# A nanobody against the strand surface of acireductone dioxygenase

A surface that mixes greasy side chains with charged ones is an awkward thing to bind. A partner has to cover the nonpolar parts without stripping water from polar groups it cannot satisfy. The site here, formed by β-strands and their neighbouring loops and helices, poses that problem. It belongs to acireductone dioxygenase, an enzyme of methionine salvage, from a bony vertebrate.

Target sequence: TGTNPYVSASTSEPQKWLQQQQEGFPDGFSGLDADNYETDPHLKEIREAENYSWMDIITIHKDKLPNYEEKIKTFYEEHLHLDDEIRYILDGSGYFDVRDKDDKWIRISMEKGDMITLPAGIYHRFTLDENNYVKAMRLFVGEPVWTAYNRPADDFAARKQYMKFLAEEAQ

Starting nanobody: EVQLVESGGGLVQPGRSLTLSCAASGFDIDDYNVGWYRQAPGKQRELVAAIQESFTLYADSVKGRFTISRDNAKNSIYLQMNSLRPEDTALYYCAAQEFSPMPDYWGQGTQVTVSS

Here is the predicted structure of the unmutated complex.
């Protein structure tokens, strides 16, 4: 069982998803039944309400993900996407690091049953915890575009809209 | 070795129906996001329908007309295509996805031509 080198990286102490509902903090959903996700009416309700029409399921583990070491490095490079990133943890665990409104790292602990929405334009990165395993559902409104843009990426409209949202919420 | 073999393509008249089949070997289709893509001449390959576990997804252009299904005992997926239109003419591919949103494995394709 290899130790993920990014678990001990200099960042904030891990926080539980719902314990720190700050303005500009990623949003999410709780109360999902990850053991029975295929039939969970709460998941169906969320998908319908948010129009998450697309989904797939991925497993991140060194024995199951081709080019695991390269992909793990890529996930930890600070980046943004032009669309919301929605991840629902079906099994295992991991960390999302996000920048708060003061551009400081916050580490969010994700575990089985958690669904997070990272808004388009938020700078973030992902790493596994010491257990080196996660199974997650990826959700998207319509056809997915997973392109990541490493920081600096401040010229995208999504980034400018996110920064405008943060400025308005700070008032 | 992973293989996906399509069958069932052909020439059909508009308004008629056709069923495509895809037999998989080398992996268990129940563990993967599997589906159908199509490519018309001069166009990019596009998703038609996908299934993973009990979840299905359809392109807007085929909703209500096409149905994807899976038979785990035969390790196969199917595409029931009803009310076919000339714009459904394309090479149809069976595909399977391990990680990226684009499939990692592809079949050879089966031609569907909708013409009078």
């Amino acid at each position: 069982t290899g130790t993920n080198p990014y678990v001990s990286a200099s960042t904030s102490e891990p926080q539980k998803w719902l314990q720190q509902q700050q303005e500009g903090f990623p949003d999410g959903f709780s109360g999902l039944d990850a053991d029975n996700y295929e039939t969970d009416p709460h998941l169906k309700e969320i998908r319908e309400a948010e129009n998450y029409s697309w989904m797939d399921i991925i497993t991140i583990h060194k024995d199951k993900l081709p080019n695991y070491e390269e992909k793990i490095k890529t996930f930890y490079e600070e980046h943004l996407h032009l669309d919301d990133e929605i991840r629902y943890i079906l099994d295992g665990s991991g960390y999302f690091d996000v920048r708060d409104k003061d551009d400081k790292w916050i580490r969010i602990s994700m575990e089985k049953g958690d669904m997070i929405t990272l808004p388009a334009g938020i700078y973030h990165r992902f790493t596994l915890d010491e257990n080196n395993y996660v199974k997650a559902m990826r959700l998207f409104v319509g056809e997915p575009v997973w392109t990541a843009y490493n920081r600096p990426a401040d010229d995208f409209a999504a980034r400018k809209q996110y920064m405008k949202f943060l400025a308005e919420e700070a008032q | 070795e992973v293989q996906l073999v399509e069958s069932g393509g052909g020439l059909v008249q508009p308004g008629r129906s056709l069923t495509l089949s895809c037999a998989a070997s080398g992996f268990d289709i129940d563990d993967y996001n599997v589906g159908w893509y199509r490519q018309a001449p001069g166009k990019q390959r596009e998703l038609v329908a996908a299934i993973q576990e009990s979840f299905t997804l359809y392109a807007d252009s085929v909703k209500g007309r096409f149905t994807i299904s899976r038979d785990n005992a035969k390790n196969s997926i199917y595409l029931q295509m009803n009310s076919l239109r000339p714009e459904d003419t394309a090479l149809y591919y069976c595909a399977a996805q391990e990680f990226s949103p684009m499939p990692d494995y592809w079949g050879q394709g089966t031609q569907v031509t909708v013409s009078s």

Every structure here is a prediction, and every verdict on binding is computed from those structures rather than measured. Residues are numbered sequentially along each chain, without an antibody numbering scheme. Each trial makes one or two swaps in the reference, the best nanobody so far, and is judged against it.

## The CDR loops and the target's strands

Trial 1 combines Asn33Pro in CDR1 with Phe55Met in CDR2 and is predicted to impair binding. Neither the starting nanobody nor this variant settles into a reliable position on the target, so no contacts can explain the difference. Both swaps are dropped.

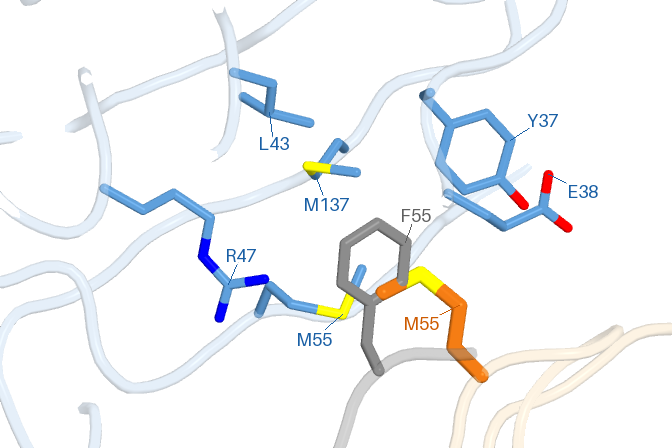
Phe55Met, with the old side chain in gray, the new one in orange, and target residues including Tyr37, Glu38 and Met55 in blue. The close-ups each come from a single predicted structure, whose polar contacts are dashed; the text goes by what most predictions agree on, which may be fewer bonds.

Trial 2 puts two aromatics into CDR2, Gln52Trp and Leu57Phe, and computed binding goes down. Large rings offer more surface to bury, but the placement of the nanobody remains uncertain. The starting sequence stays the reference.

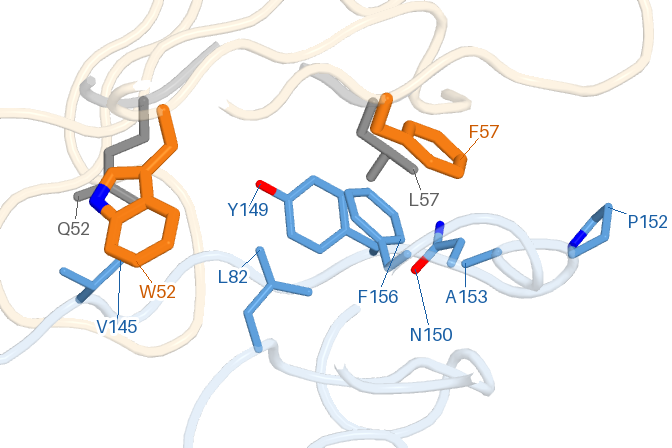
Gln52Trp and Leu57Phe, with the old binder laid onto the new pose, near target residues including Tyr149, Pro152 and Phe156.

In trial 3, Leu57Asn in CDR2 and Ser100Val in CDR3 are predicted to strengthen binding greatly. A well-defined complex now appears. Asn57 rests against the target's Trp54 and hydrogen-bonds to the backbone of its Met55. Val100 lies on the target's Trp146 and uses its own backbone to hydrogen-bond with target Arg138.

Each loop thus pairs a tryptophan contact with a directional bond, which plausibly fixes the nanobody's orientation. The trial cannot divide the credit between the swaps, and both enter the new reference.

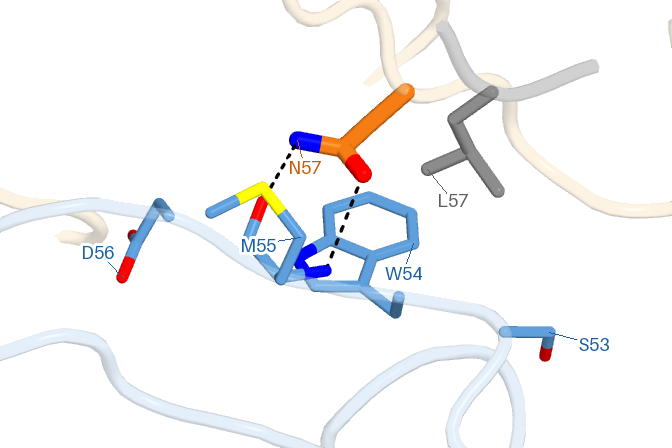
Leu57Asn beside target Ser53, Trp54, Met55 and Asp56.

Trial 4, Gln97Arg in CDR3, is predicted to be neutral. The glutamine has no consistent partner, whereas the arginine packs against target Asp56 and forms a salt bridge with it. However, it also comes close to the target's positive Arg138. Meanwhile the binder's Phe99 loses its contact with target Ile58, and Val100 loses both of its interactions. The gains and losses appear to cancel, and Gln97 stays.

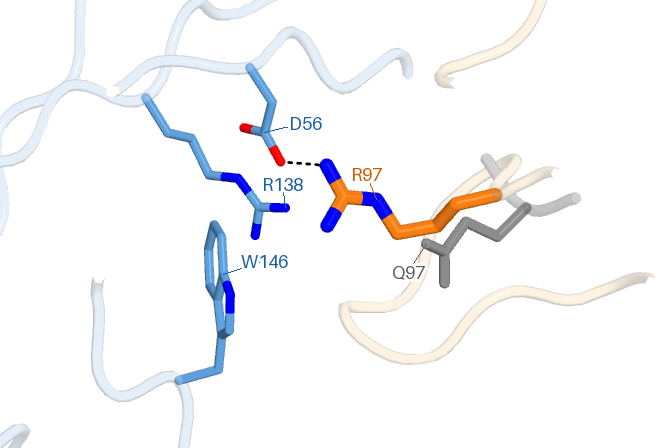
Gln97Arg with target Asp56, Arg138 and Trp146.

## Around the target's Tyr37, Glu38 and tryptophans

Trial 5 pairs Ser54His in CDR2 with Asp104Ile in CDR3 and is predicted to be very harmful. In the reference, Ser54 hydrogen-bonds to target Glu38, while Asp104 sits against target Pro66 and forms a salt bridge with Lys71. The variant has no dependable placement. Histidine may be too bulky for the serine's spot, and isoleucine cannot pair with a lysine, so either swap could be responsible. Neither is kept.

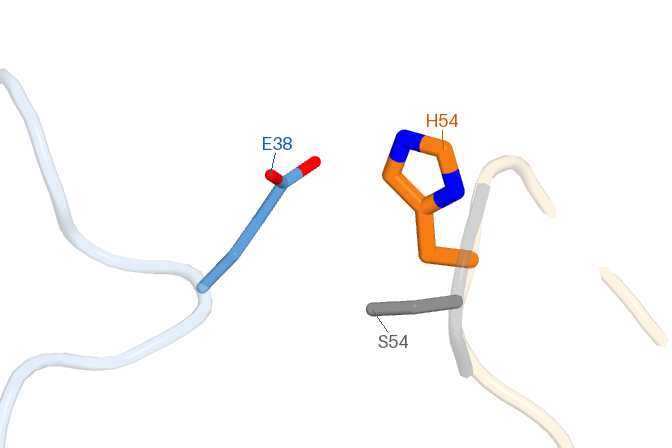
Ser54His next to target Glu38.

With Ser54Gly and Phe55Val, in trial 6, computed binding goes down sharply. Glycine removes the hydroxyl that can bond to target Glu38, and valine replaces a ring that spreads across the target's Tyr37, Glu38 and Met55. The complex again becomes ill defined. This part of CDR2 looks like an anchor, though the two positions are not tested separately, and the reference keeps both residues.

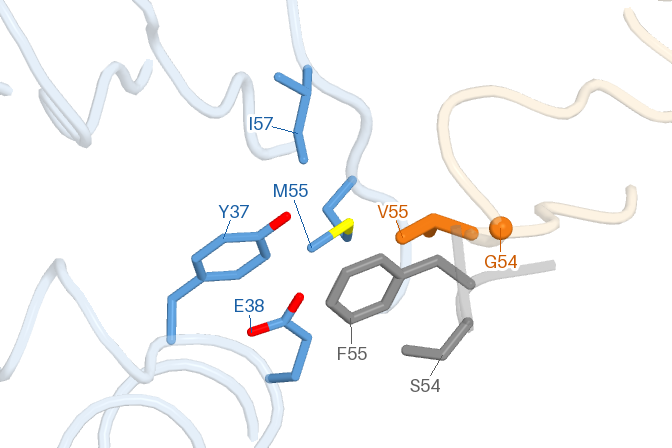
Phe55Val and Ser54Gly with target Tyr37, Glu38, Met55 and Ile57.

Trial 7, Pro101Tyr in CDR3, is predicted to weaken binding. Tyrosine lies against target Trp146, as proline does, but the neighbouring Val100 loses its backbone hydrogen bond to target Arg138. Proline's restricted backbone may hold the loop in a shape that suits this surface, so it is perhaps doing more than packing. Pro101 stays.

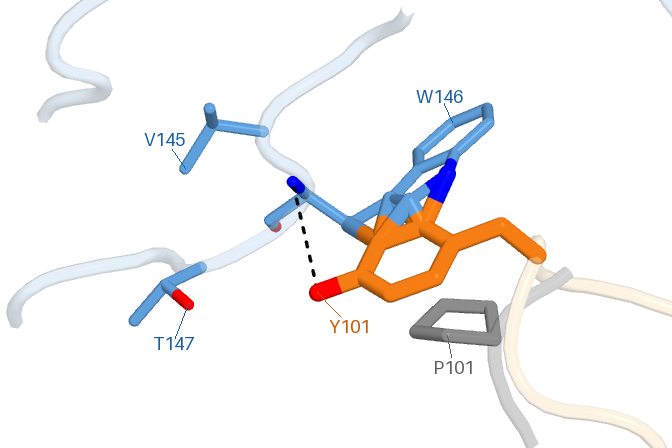
Pro101Tyr alongside target Val145, Trp146 and Thr147.

Glu53Asp in CDR2, trial 8, is predicted to be deleterious. Both acids hydrogen-bond to target Tyr37 and sit near the like charge of Glu38, and aspartate also packs against those two residues. Over in CDR3, though, the bond from Val100 to target Arg138 disappears. The shorter side chain may draw CDR2 inward and shift the rest of the nanobody. That lost bond need not be the whole cause, since trial 4 loses it at no net cost. Glu53 is retained.

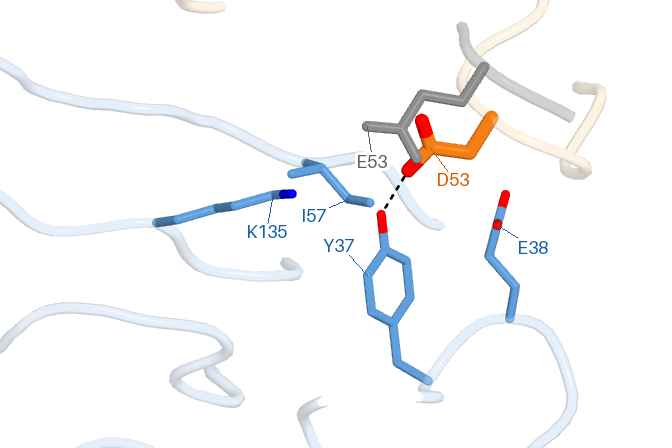
Glu53Asp with target Tyr37, Glu38, Ile57 and Lys135.

Trial 9 makes the swap Asn57Asp, which is predicted to impair binding severely. Asparagine engages target Trp54 and the Met55 backbone, but with aspartate the nanobody cannot be placed with confidence. The two side chains have almost the same shape, which points to chemistry. Aspartate cannot donate a hydrogen bond to a backbone carbonyl, and it brings a charge that is costly to bury. The swap is discarded.

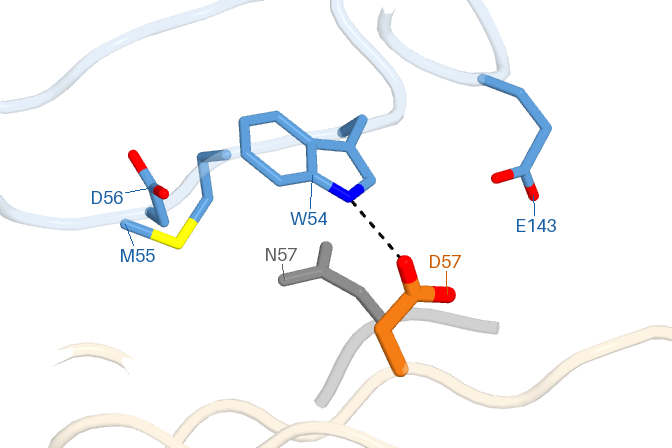
Asn57Asp with target Trp54, Met55, Asp56 and Glu143.

## CDR3 and the target's Lys71 helix

In trial 10, Phe99Leu and Met102Asp together are predicted to improve binding. Phe99 touches the target's Ile58, Leu65, Lys71, Phe75 and Arg138, and the smaller leucine keeps Ile58, Lys71 and Phe75. Met102 has no regular partner, whereas Asp102 forms a salt bridge with target Lys71.

Trading an idle nonpolar side chain for a complementary charge is an attractive explanation, but leucine may also simply fit better, and neither swap is tested alone. Both pass into the new reference.

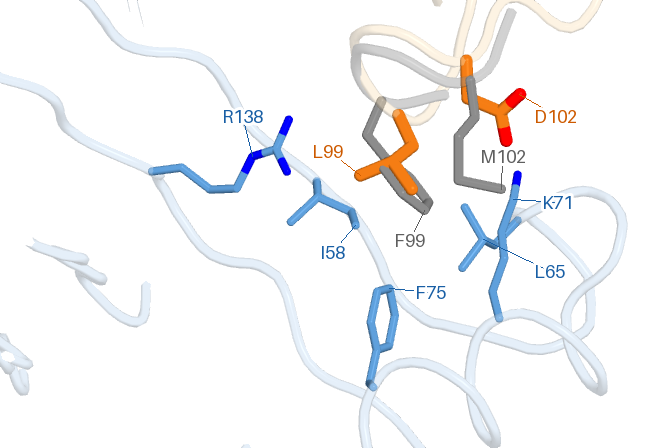
Phe99Leu and Met102Asp with target Ile58, Leu65, Lys71, Phe75 and Arg138.

## The polar contacts of CDR2

Trial 11, Glu53Val, is predicted to be strongly deleterious. In this reference the glutamate hydrogen-bonds to target Tyr37 and lies against both Tyr37 and Glu38. Valine removes any repulsion from Glu38, yet leaves no trustworthy model of the complex. Taken with the aspartate result, this suggests that glutamate's reach and polar tip outweigh the cost of a nearby like charge. The reference is unchanged.

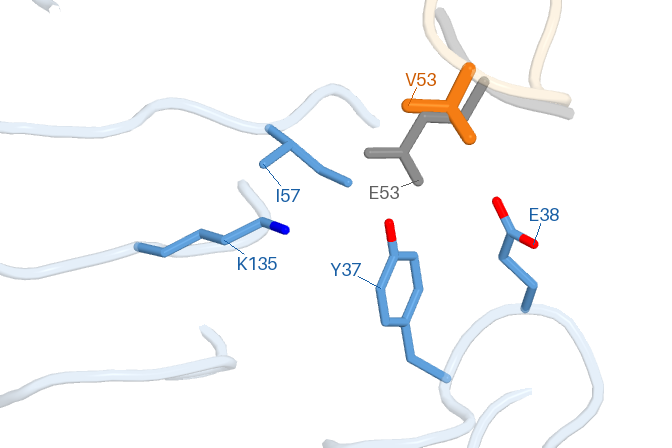
Glu53Val with target Tyr37, Glu38, Ile57 and Lys135.

Asn57Pro, in trial 12, sends computed binding steeply down. The defined arrangement that brings Asn57 against target Trp54 and Met55 is no longer found. Proline has no side-chain amide and may also distort the local backbone. Like aspartate, it cannot donate a hydrogen bond, which supports that role for the asparagine. Asn57 remains.

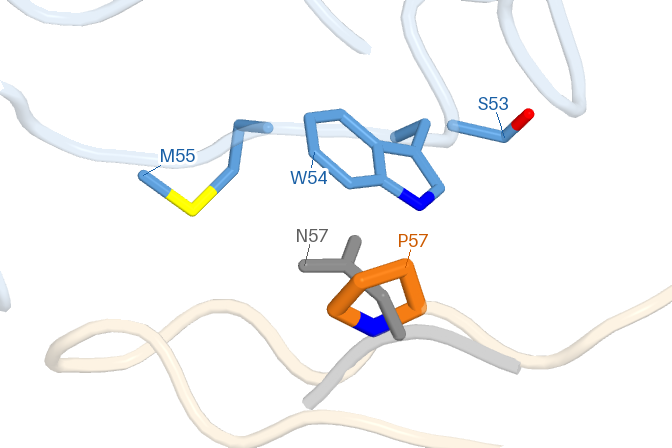
Asn57Pro, with the variant laid onto the earlier design's pose, beside target Ser53, Trp54 and Met55.

## CDR1 and the target's Lys64 loop

Trial 13, Asp31Asn in CDR1, is predicted to weaken binding greatly. Asp31 only grazes target Lys64, and the asparagine makes no lasting contact. In CDR2, Ser54 also loses its backbone hydrogen bond to target Glu38. Longer-range attraction to the lysine may matter, but the contacts do not readily explain so large an effect. Asp31 stays.

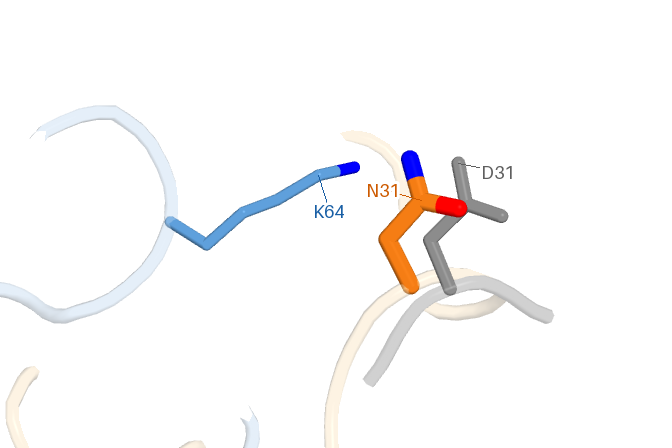
Asp31Asn near target Lys64.

Trial 14 joins Asn57Val in CDR2 to Glu98Tyr in CDR3, a pair predicted to be highly harmful. In the reference, Glu98 rests on the target's Lys64 and Pro66 and forms a salt bridge with the lysine. Tyrosine gives up that charge, valine cannot replace asparagine's bond to the target's Met55 backbone, and the placement becomes uncertain. Given the earlier swaps at position 57, valine alone might account for this, so the trial says little about Glu98. Neither swap is carried forward.

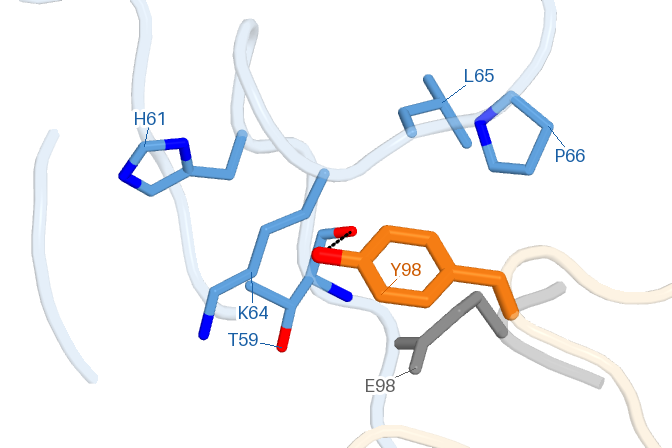
Glu98Tyr with target residues including Lys64, Leu65 and Pro66.

In trial 15, Val34Met in CDR1 is predicted to be beneficial. Neither side chain makes a persistent contact with the target, and Leu99 loses its packing against target Phe75, so the contacts do not explain the gain. This position usually points into a nanobody's core, where methionine might adjust how the loops are supported. The swap is kept.

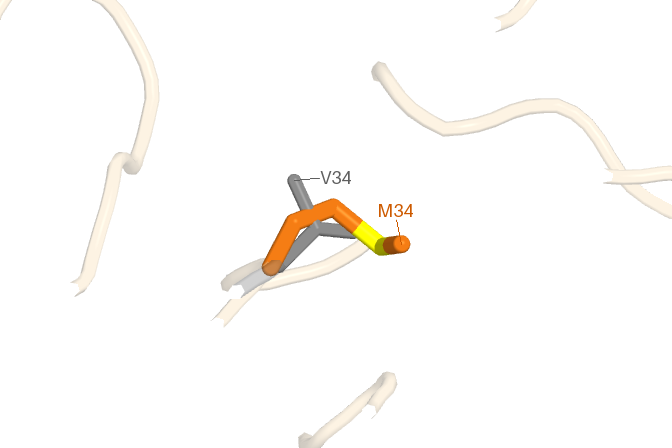
Val34Met, with no target residue close enough to be drawn.

## The whole interface

The best design overall is that of trial 15, which carries Val34Met, Leu57Asn, Phe99Leu, Ser100Val and Met102Asp. Its predicted binding is far stronger than that of the start, and its interface is modelled with confidence.

Final nanobody: EVQLVESGGGLVQPGRSLTLSCAASGFDIDDYNMGWYRQAPGKQRELVAAIQESFTNYADSVKGRFTISRDNAKNSIYLQMNSLRPEDTALYYCAAQELVPDPDYWGQGTQVTVSS

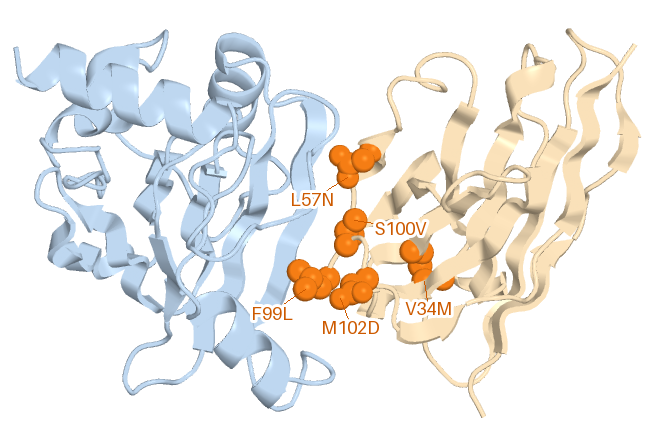
The final complex, with the target in pale blue, the binder in pale orange and the side chains that differ from the start as orange spheres.

The predictions favor a binder that grips with both CDR2 and CDR3. In CDR2, the clearest preferences are a neutral amide at position 57, against the target's Trp54 and Met55 backbone, and a long polar glutamate at 53, reaching target Tyr37. A small hydroxyl at 54 and an aromatic ring at 55 cover the target's Glu38 region, though the evidence for these comes from paired swaps. The binder's Gln52 adds a bond to the backbone of target Ile57, and its framework Leu47 helps cover target Trp54.

In CDR3, the favored design has compact nonpolar residues: Leu99 against target Ile58 and Lys71, and Val100 and Pro101 on target Trp146, with the Val100 backbone bonded to target Arg138. Acids at 98, 102 and 104 surround them, although the salt bridges these make earlier to target lysines are not evident in the final model. In CDR1, the predictions prefer aspartate at 31 and methionine at 34, despite little or no direct contact.

They disfavor an acid or proline at binder position 57, a shorter side chain at 53, and tyrosine in place of Pro101. They also give no reward for a new salt bridge from position 97 when it comes at the expense of existing CDR3 contacts.